Engineer: The target is a cyclin N-terminal domain-containing protein from Orbilia.

Target sequence: MFLVGVLLNVTKTTRAIAMEYYHRLSETERQDFEEFSDIEIFFCLLVIALKYDQDCAPTMGSAIKIFNTYAPMAYEDLELDRMLSLEVTILQALDWDVYYAYQNDDD

Starting binder: PSEEEFTPEELELIDAVDAIMDEYFGEEAAERLLELKEENEGKYTEEELASSLIKLIIRDFIRFKRARQ

In silico complex, binder last:
């Protein structure tokens, strides 16, 4: 398996974007997310951040396959239907605003 | 998820992968990960390297949650 790192190009910037999304969601009502684990929410946010930050990003299905293959045994497998539903729920909670303020030099 | 979910050996690999992902991008990162494996012949399998990326993601999440509490 030579897929280490290449399939999930989780750069420092990508991870920072996901954490910012998590911060924004923490300011919303958790009722929409009560059925989802913290790791489900974070991983979904990471996939959204990859799609925003990278020119070539995995589909949710591909990302889940990688997670389910390589995650520590303590973590249950992610389910595609659940994660796609969560993705929509997260995007709705973010008001479909995935903007991230990168460095100001690009003004 | 538990705060101290990883062994010291796992954390050592996670830190090495983190340094590579911080400095290199795309195909260069993949090349550096392969070199890490070769430099540590027999210590890390390809599966352990792949899982360390996922573990890095999880570790970052745990650290982020801790910082907010």
């Amino acid at each position: 398996m030579f897929l280490v790192g290449v399939l999930l190009n989780v750069t420092k910037t990508t991870r920072a974007i996901a954490m910012e999304y998590y911060h924004r969601l923490s300011e919303t009502e958790r009722q929409d997310f009560e059925e989802f684990s913290d790791i489900e929410i974070f991983f979904c946010l990471l996939v959204i951040a990859l799609k925003y930050d990278q020119d070539c990003a995995p589909t949710m299905g591909s990302a889940i396959k990688i997670f389910n293959t390589y995650a520590p045994m303590a973590y249950e497998d992610l389910e595609l239907d659940r994660m796609l539903s969560l993705e929509v729920t997260i995007l709705q909670a973010l008001d479909w605003d995935v903007y991230y303020a990168y460095q100001n030099d690009d003004d | 998820p538990s705060e101290e979910e990883f062994t010291p050996e796992e954390l050592e690999l996670i830190d090495a992968v983190d340094a590579i992902m911080d400095e290199y991008f795309g195909e260069e990162a993949a090349e550096r990960l392969l070199e890490l494996k070769e430099e540590n012949e027999g210590k890390y399998t390809e599966e352990e390297l792949a899982s360390s990326l996922i573990k890095l993601i999880i570790r970052d999440f745990i650290r982020f949650k801790r910082a907010r509490q």

Analyst: All structures and effects on binding here are a model's predictions, not measurements.

Engineer: The first round changes the binder's F to S at position 25, D to Y at 60 and F to A at 64. What happens?

Analyst: Predicted affinity is far lower, with no reliable placement of the binder. In the start, D60 forms a salt bridge with target R15, F25 rests on target N9, T11 and Q54, and F64 covers target M19 and Y22. Removing two rings may cost too much packing. The start remains the template.

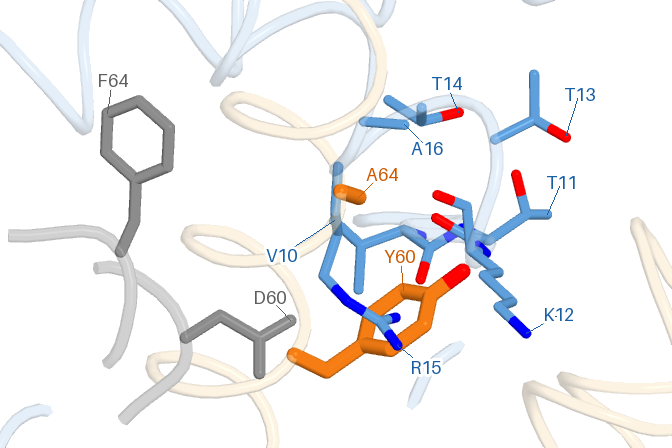
D to Y at 60 and F to A at 64, overlaid on the earlier pose near target R15, with old side chains gray, new ones orange and target residues blue. Dashes in these pictures mark polar contacts in a single prediction; the text goes by what most predictions agree on, which may be fewer bonds.

Engineer: What about A to R at position 30 and I to V at 54?

Analyst: Computed binding goes up, and this becomes the template. A30 only grazed target V6, whereas the longer arginine reaches target L3. V54 gives up target I66 but keeps F67, Y70 and A71, and binder M21 and G26 engage target L8. Either substitution could be responsible.

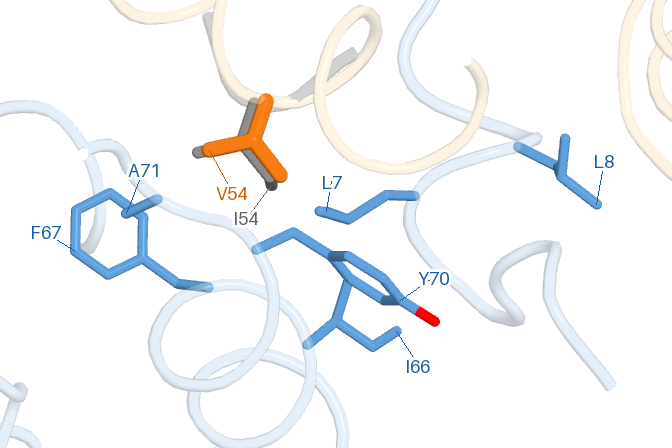
I to V at 54, with target I66, F67, Y70 and A71.

Engineer: Next, L to P at position 33, E to D at 46 and F to A at 61?

Analyst: The modelled interaction gets much weaker, and the pose is uncertain. Proline may disrupt the second helix, where L33 met target L3. Alanine probably cannot replace the F61 ring against target D38, I39 and F42.

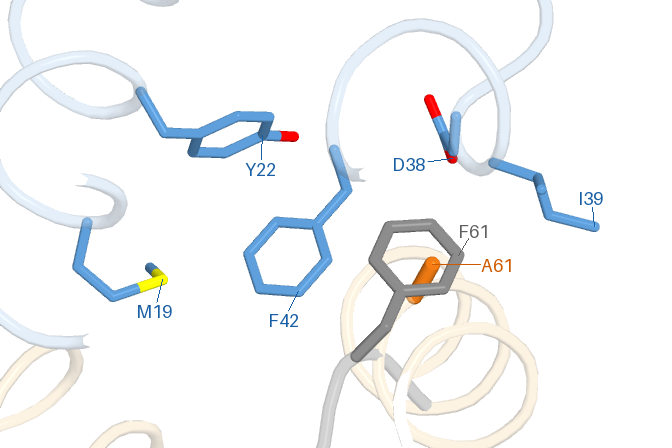
F to A at 61, with target D38, I39 and F42.

Engineer: And F to S at position 25, S to K at 51 and D to Y at 60?

Analyst: Predicted affinity is far higher, so all three enter the template. Y60 trades the salt bridge for a hydrogen bond to target R15, and its ring lies against R15, V10 and F42, plausibly suiting a patch both polar and greasy. S25 makes little contact, and K51 stays on target Y70. The binder shifts, bringing its M21 onto target N9, V10 and T11. Two of these substitutions also appeared in round one, so their company or the template matters.

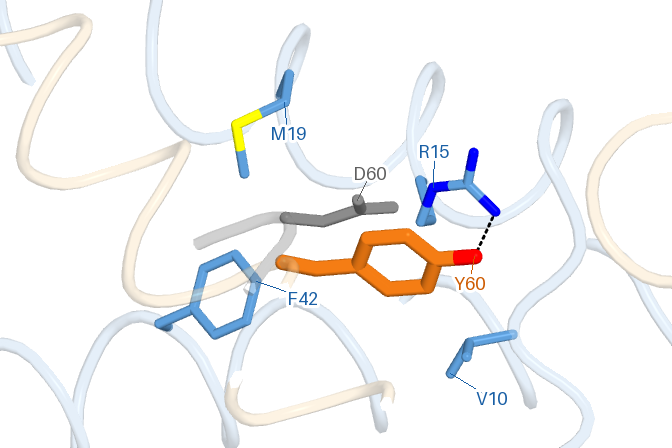
D to Y at 60, with target V10, R15, M19 and F42.

Engineer: What of V to F at position 54 and I to W at 57?

Analyst: The pair is computed to be very unfavorable, with no dependable pose, and the template stands. V54 sits against target I66, F67, Y70 and A71, and I57 against target L8 and V10. Large rings probably crowd these sites.

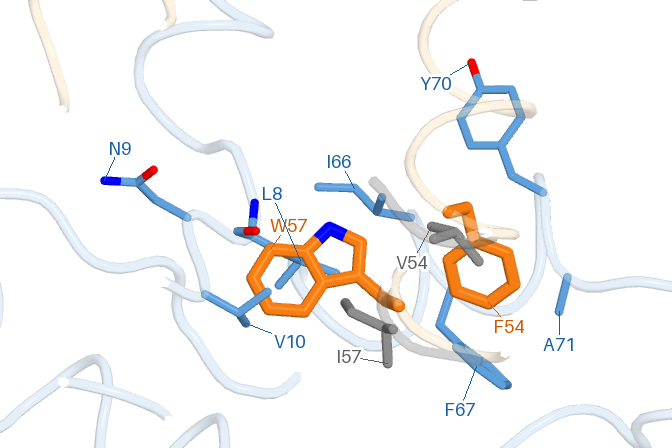
V to F at 54 and I to W at 57, overlaid on the earlier pose near target L8, V10 and F67.

Engineer: How about M to K at position 21, R to N at 30 and E to V at 46?

Analyst: Computed binding drops steeply. The pose shifts, and K21 merely brushes target T11, losing methionine's packing and its backbone hydrogen bond to target K12. The template's R30 hydrogen-bonds to target Q54 and the C56 backbone, which asparagine seems too short to reach. V46 adds target M1 without making up the loss.

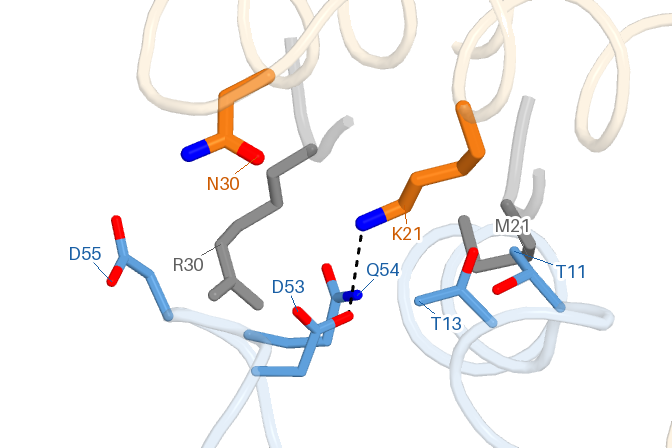
M to K at 21 and R to N at 30, with the old binder overlaid on the new pose near target T11 and Q54.

Engineer: Then S to P at position 25, Y to D at 60 and F to L at 61?

Analyst: The modelled interaction is much weaker. D60 regains its salt bridge with target R15 but lacks tyrosine's contact with V10. The smaller L61 loses target Y75, and P25 only skims target N9. Restoring the charge pair apparently cannot offset these changes.

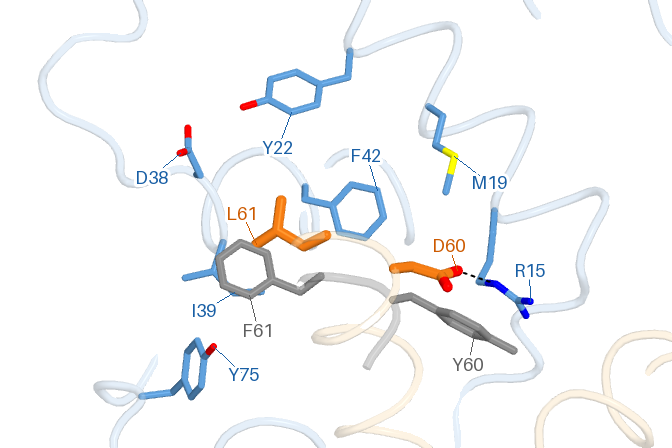
F to L at 61 and Y to D at 60, with target R15, F42 and Y75.

Engineer: R to W at position 30, E to Y at 46 and Y to I at 60?

Analyst: Predicted affinity falls a long way. W30 and Y46 both settle on target F2, and arginine's hydrogen bonds disappear. I60 still touches target R15 and F42, but its side chain cannot hydrogen-bond. Greasy contacts seem a poor exchange for these polar ones.

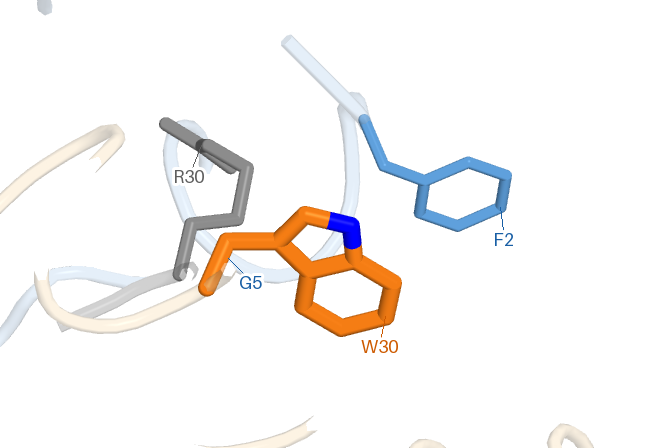
R to W at 30, with the old binder overlaid on the new pose near target F2 and G5.

Engineer: What do M to I at position 21 and A to T at 29 do?

Analyst: They are computed to be strongly unfavorable. T29 gains firmer contact with target N9, but I21 only grazes the target's N9 to T11 loop and loses the backbone bond to K12. A branched side chain may fit there less well than flexible methionine.

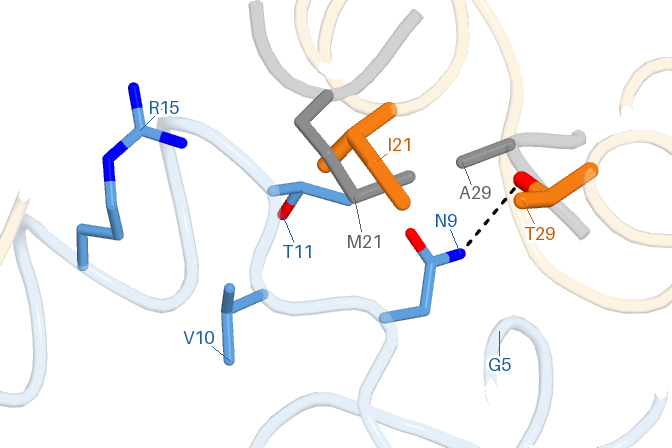
M to I at 21 and A to T at 29, with target N9, V10 and T11.

Engineer: And R to F at position 30, K to Q at 51 and F to W at 61?

Analyst: Computed binding goes far down, leaving the placement unresolved. Phenylalanine cannot supply R30's hydrogen bonds, and tryptophan may overfill the space beside target I39, F42 and Y75.

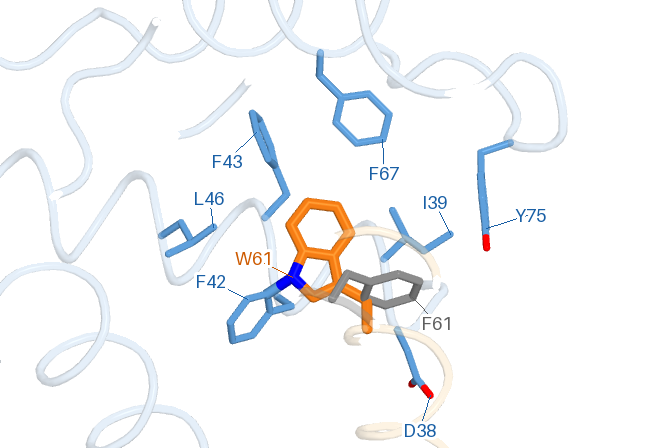
F to W at 61, with target I39, F42 and Y75.

Engineer: G to Q at position 26 with E to G at 46?

Analyst: The modelled interaction weakens greatly, with no trustworthy pose. G26 makes a backbone hydrogen bond to target N9, perhaps in a shape that favors glycine. Glycine at 46 removes the side chain touching target L3 and may loosen the third helix.

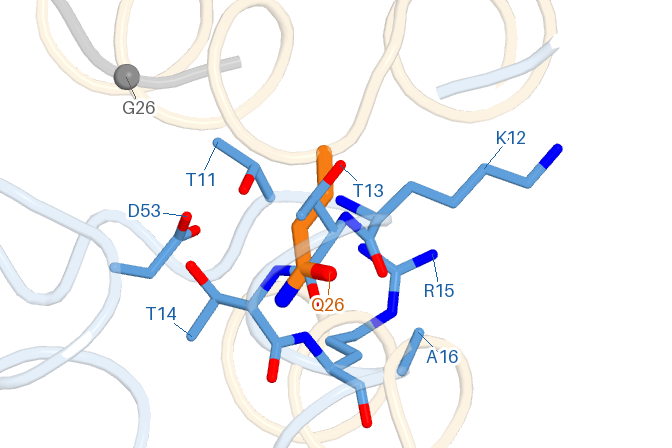
G to Q at 26, overlaid on the earlier pose near target T11, K12 and R15.

Engineer: What about E to I at position 47 and K to Y at 51?

Analyst: Predicted affinity is much lower, and the arrangement is doubtful. Both original residues lean on target Y70. Their flexible, charge-tipped chains may suit that spot better than stiffer, greasier ones.

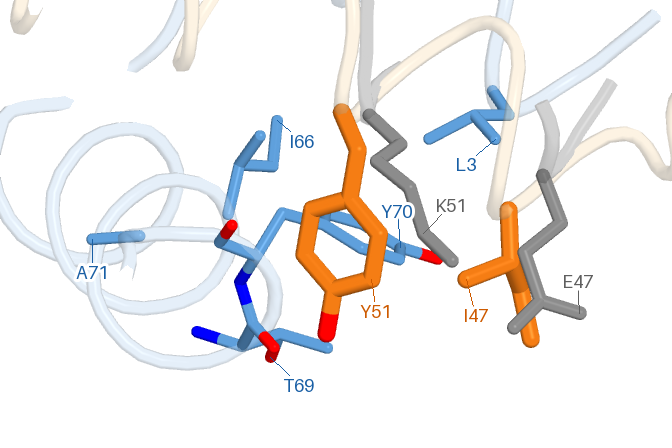
K to Y at 51 and E to I at 47, overlaid on the earlier pose near target Y70.

Engineer: Next, R to H at position 30, E to P at 46 and K to Y at 65?

Analyst: The set is computed to be highly unfavorable, and no clear pose emerges. Histidine lacks arginine's reach toward target Q54 and C56, and proline could disturb the third helix. K65 had only marginal contact with target D38.

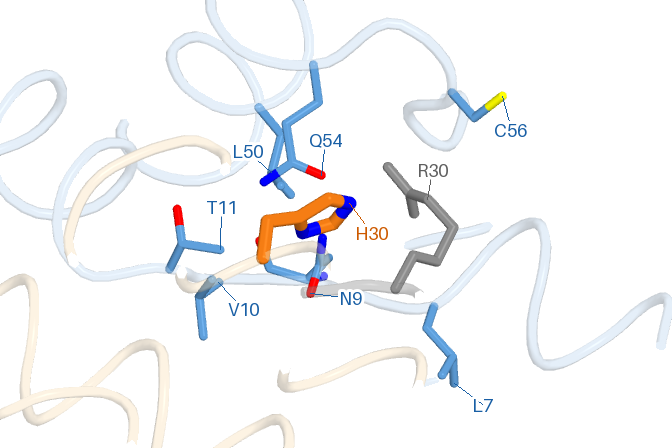
R to H at 30, overlaid on the earlier pose near target N9, Q54 and C56.

Engineer: S to R at position 25 and V to I at 54?

Analyst: Computed binding falls sharply, with no credible placement. S25 only brushes target T11 and T13, and isoleucine at 54 fitted against target F67 and Y70 in the start, so the contacts don't explain this.

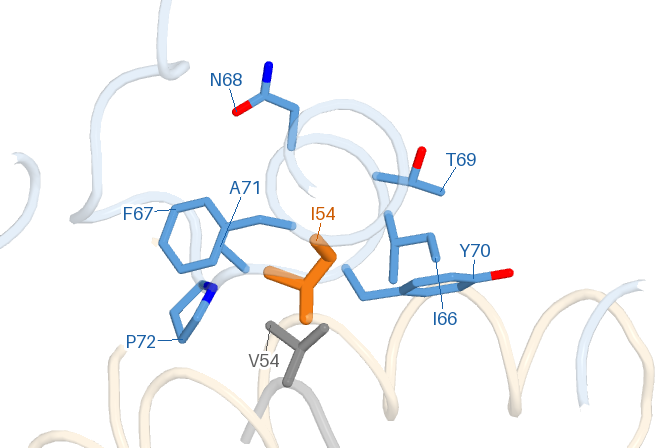
V to I at 54, overlaid on the earlier pose near target I66, F67 and Y70.

Engineer: How do M to Y at position 21, L to K at 34 and F to I at 64 fare?

Analyst: The modelled interaction gets far weaker. Y21 preserves methionine's contacts, but K34 moves from target V4 to F2, and I64 loses target Y22. As the pose shifts, binder Y60 loses target V10 and its hydrogen bond to R15, suggesting the damage spreads.

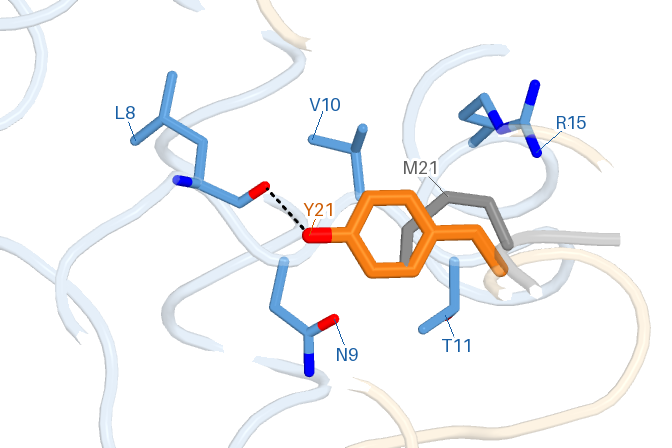
M to Y at 21, with target N9, V10 and T11.

Engineer: M to E at position 21, G to V at 26 and R to E at 68?

Analyst: Predicted affinity is far lower, and the pose is unreliable. R68 hydrogen-bonds to target Y22 and forms a salt bridge with D38, which would likely repel glutamate. The other substitutions may upset the grip around target N9.

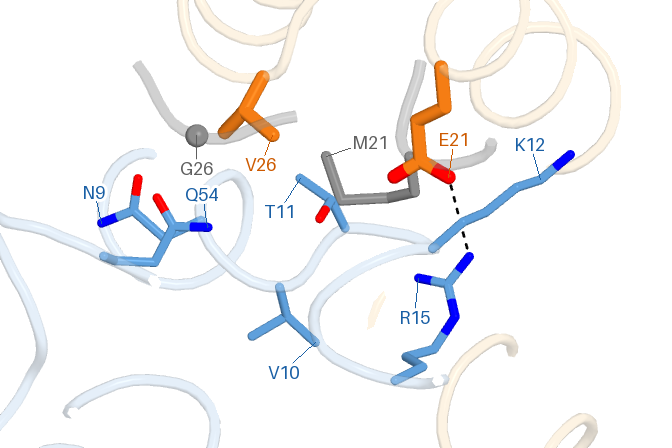
M to E at 21 and G to V at 26, with target N9, V10 and T11.

Engineer: And D to W at position 22 with K to I at 51?

Analyst: Computed binding goes down heavily. W22 lies against target K12 and R15 but forfeits aspartate's salt bridge to R15, while I51 keeps target Y70. The binder shifts and its M21 leaves the target's loop, possibly displaced by the bulky ring.

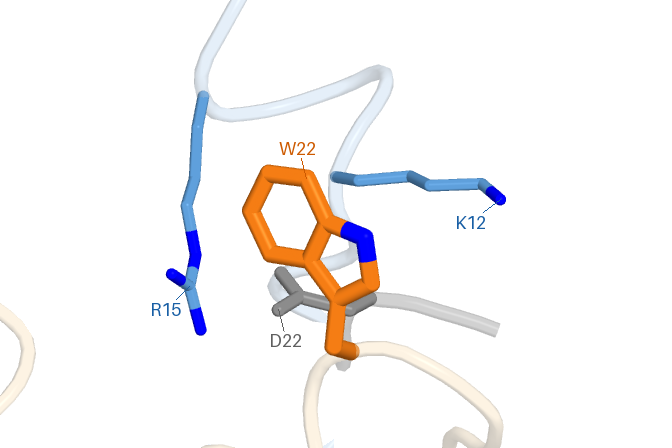
D to W at 22, with target K12 and R15.

Engineer: A to G at position 29, E to H at 47 and L to V at 53?

Analyst: These are computed to be very unfavorable, with no settled pose. Valine may fall short of target L7 and L8, which L53 touches, and glycine may destabilize the second helix. Position 47 also loses the glutamate that met target Y70.

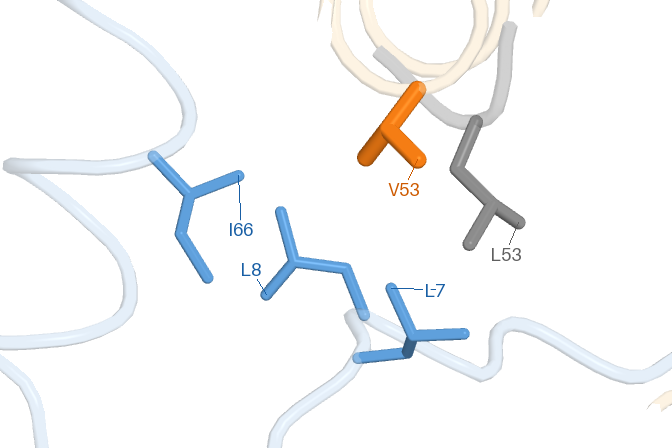
L to V at 53, overlaid on the earlier pose near target L7 and L8.

Engineer: Which design comes out best?

Analyst: The template from round four, with far higher predicted affinity than the start and a confidently modelled interface. It carries S25, R30, K51, V54 and Y60.

Final binder: PSEEEFTPEELELIDAVDAIMDEYSGEEARERLLELKEENEGKYTEEELAKSLVKLIIRYFIRFKRARQ

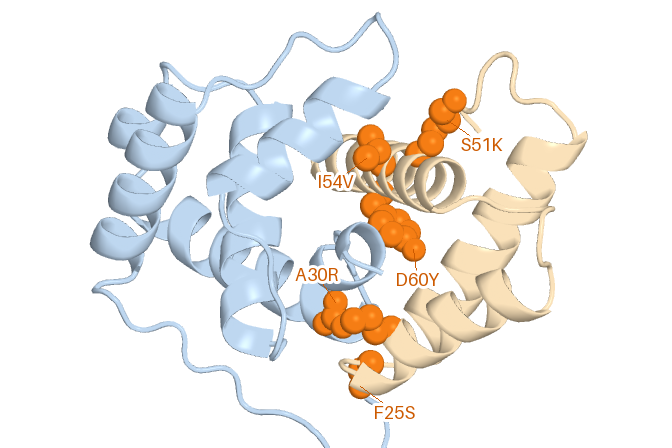
The final complex, with the target pale blue, the binder pale orange and changed side chains as orange spheres.

Engineer: What does this target want from a binder?

Analyst: Substitutions always came in groups, so single-position preferences are inferences. The predictions favor a hydrophobic face on the third helix: modestly sized L53, V54, I57 and I58 against target L7, L8, V10, F67 and Y70, with F61 and F64 around target F42. They favor Y60, which both packs and hydrogen-bonds, and flexible M21 and small G26 along the target's N9 to K12 loop.

Around these, they favor binder D22 opposite target R15, R30 reaching target Q54 and C56, R68 opposite target D38, and long polar E47 and K51 beside target Y70. They disfavor large rings at binder positions 54 and 57, shrinking the rings at 60, 61 and 64, prolines or glycines in the helices, and trading hydrogen bonds or salt bridges for bulk alone.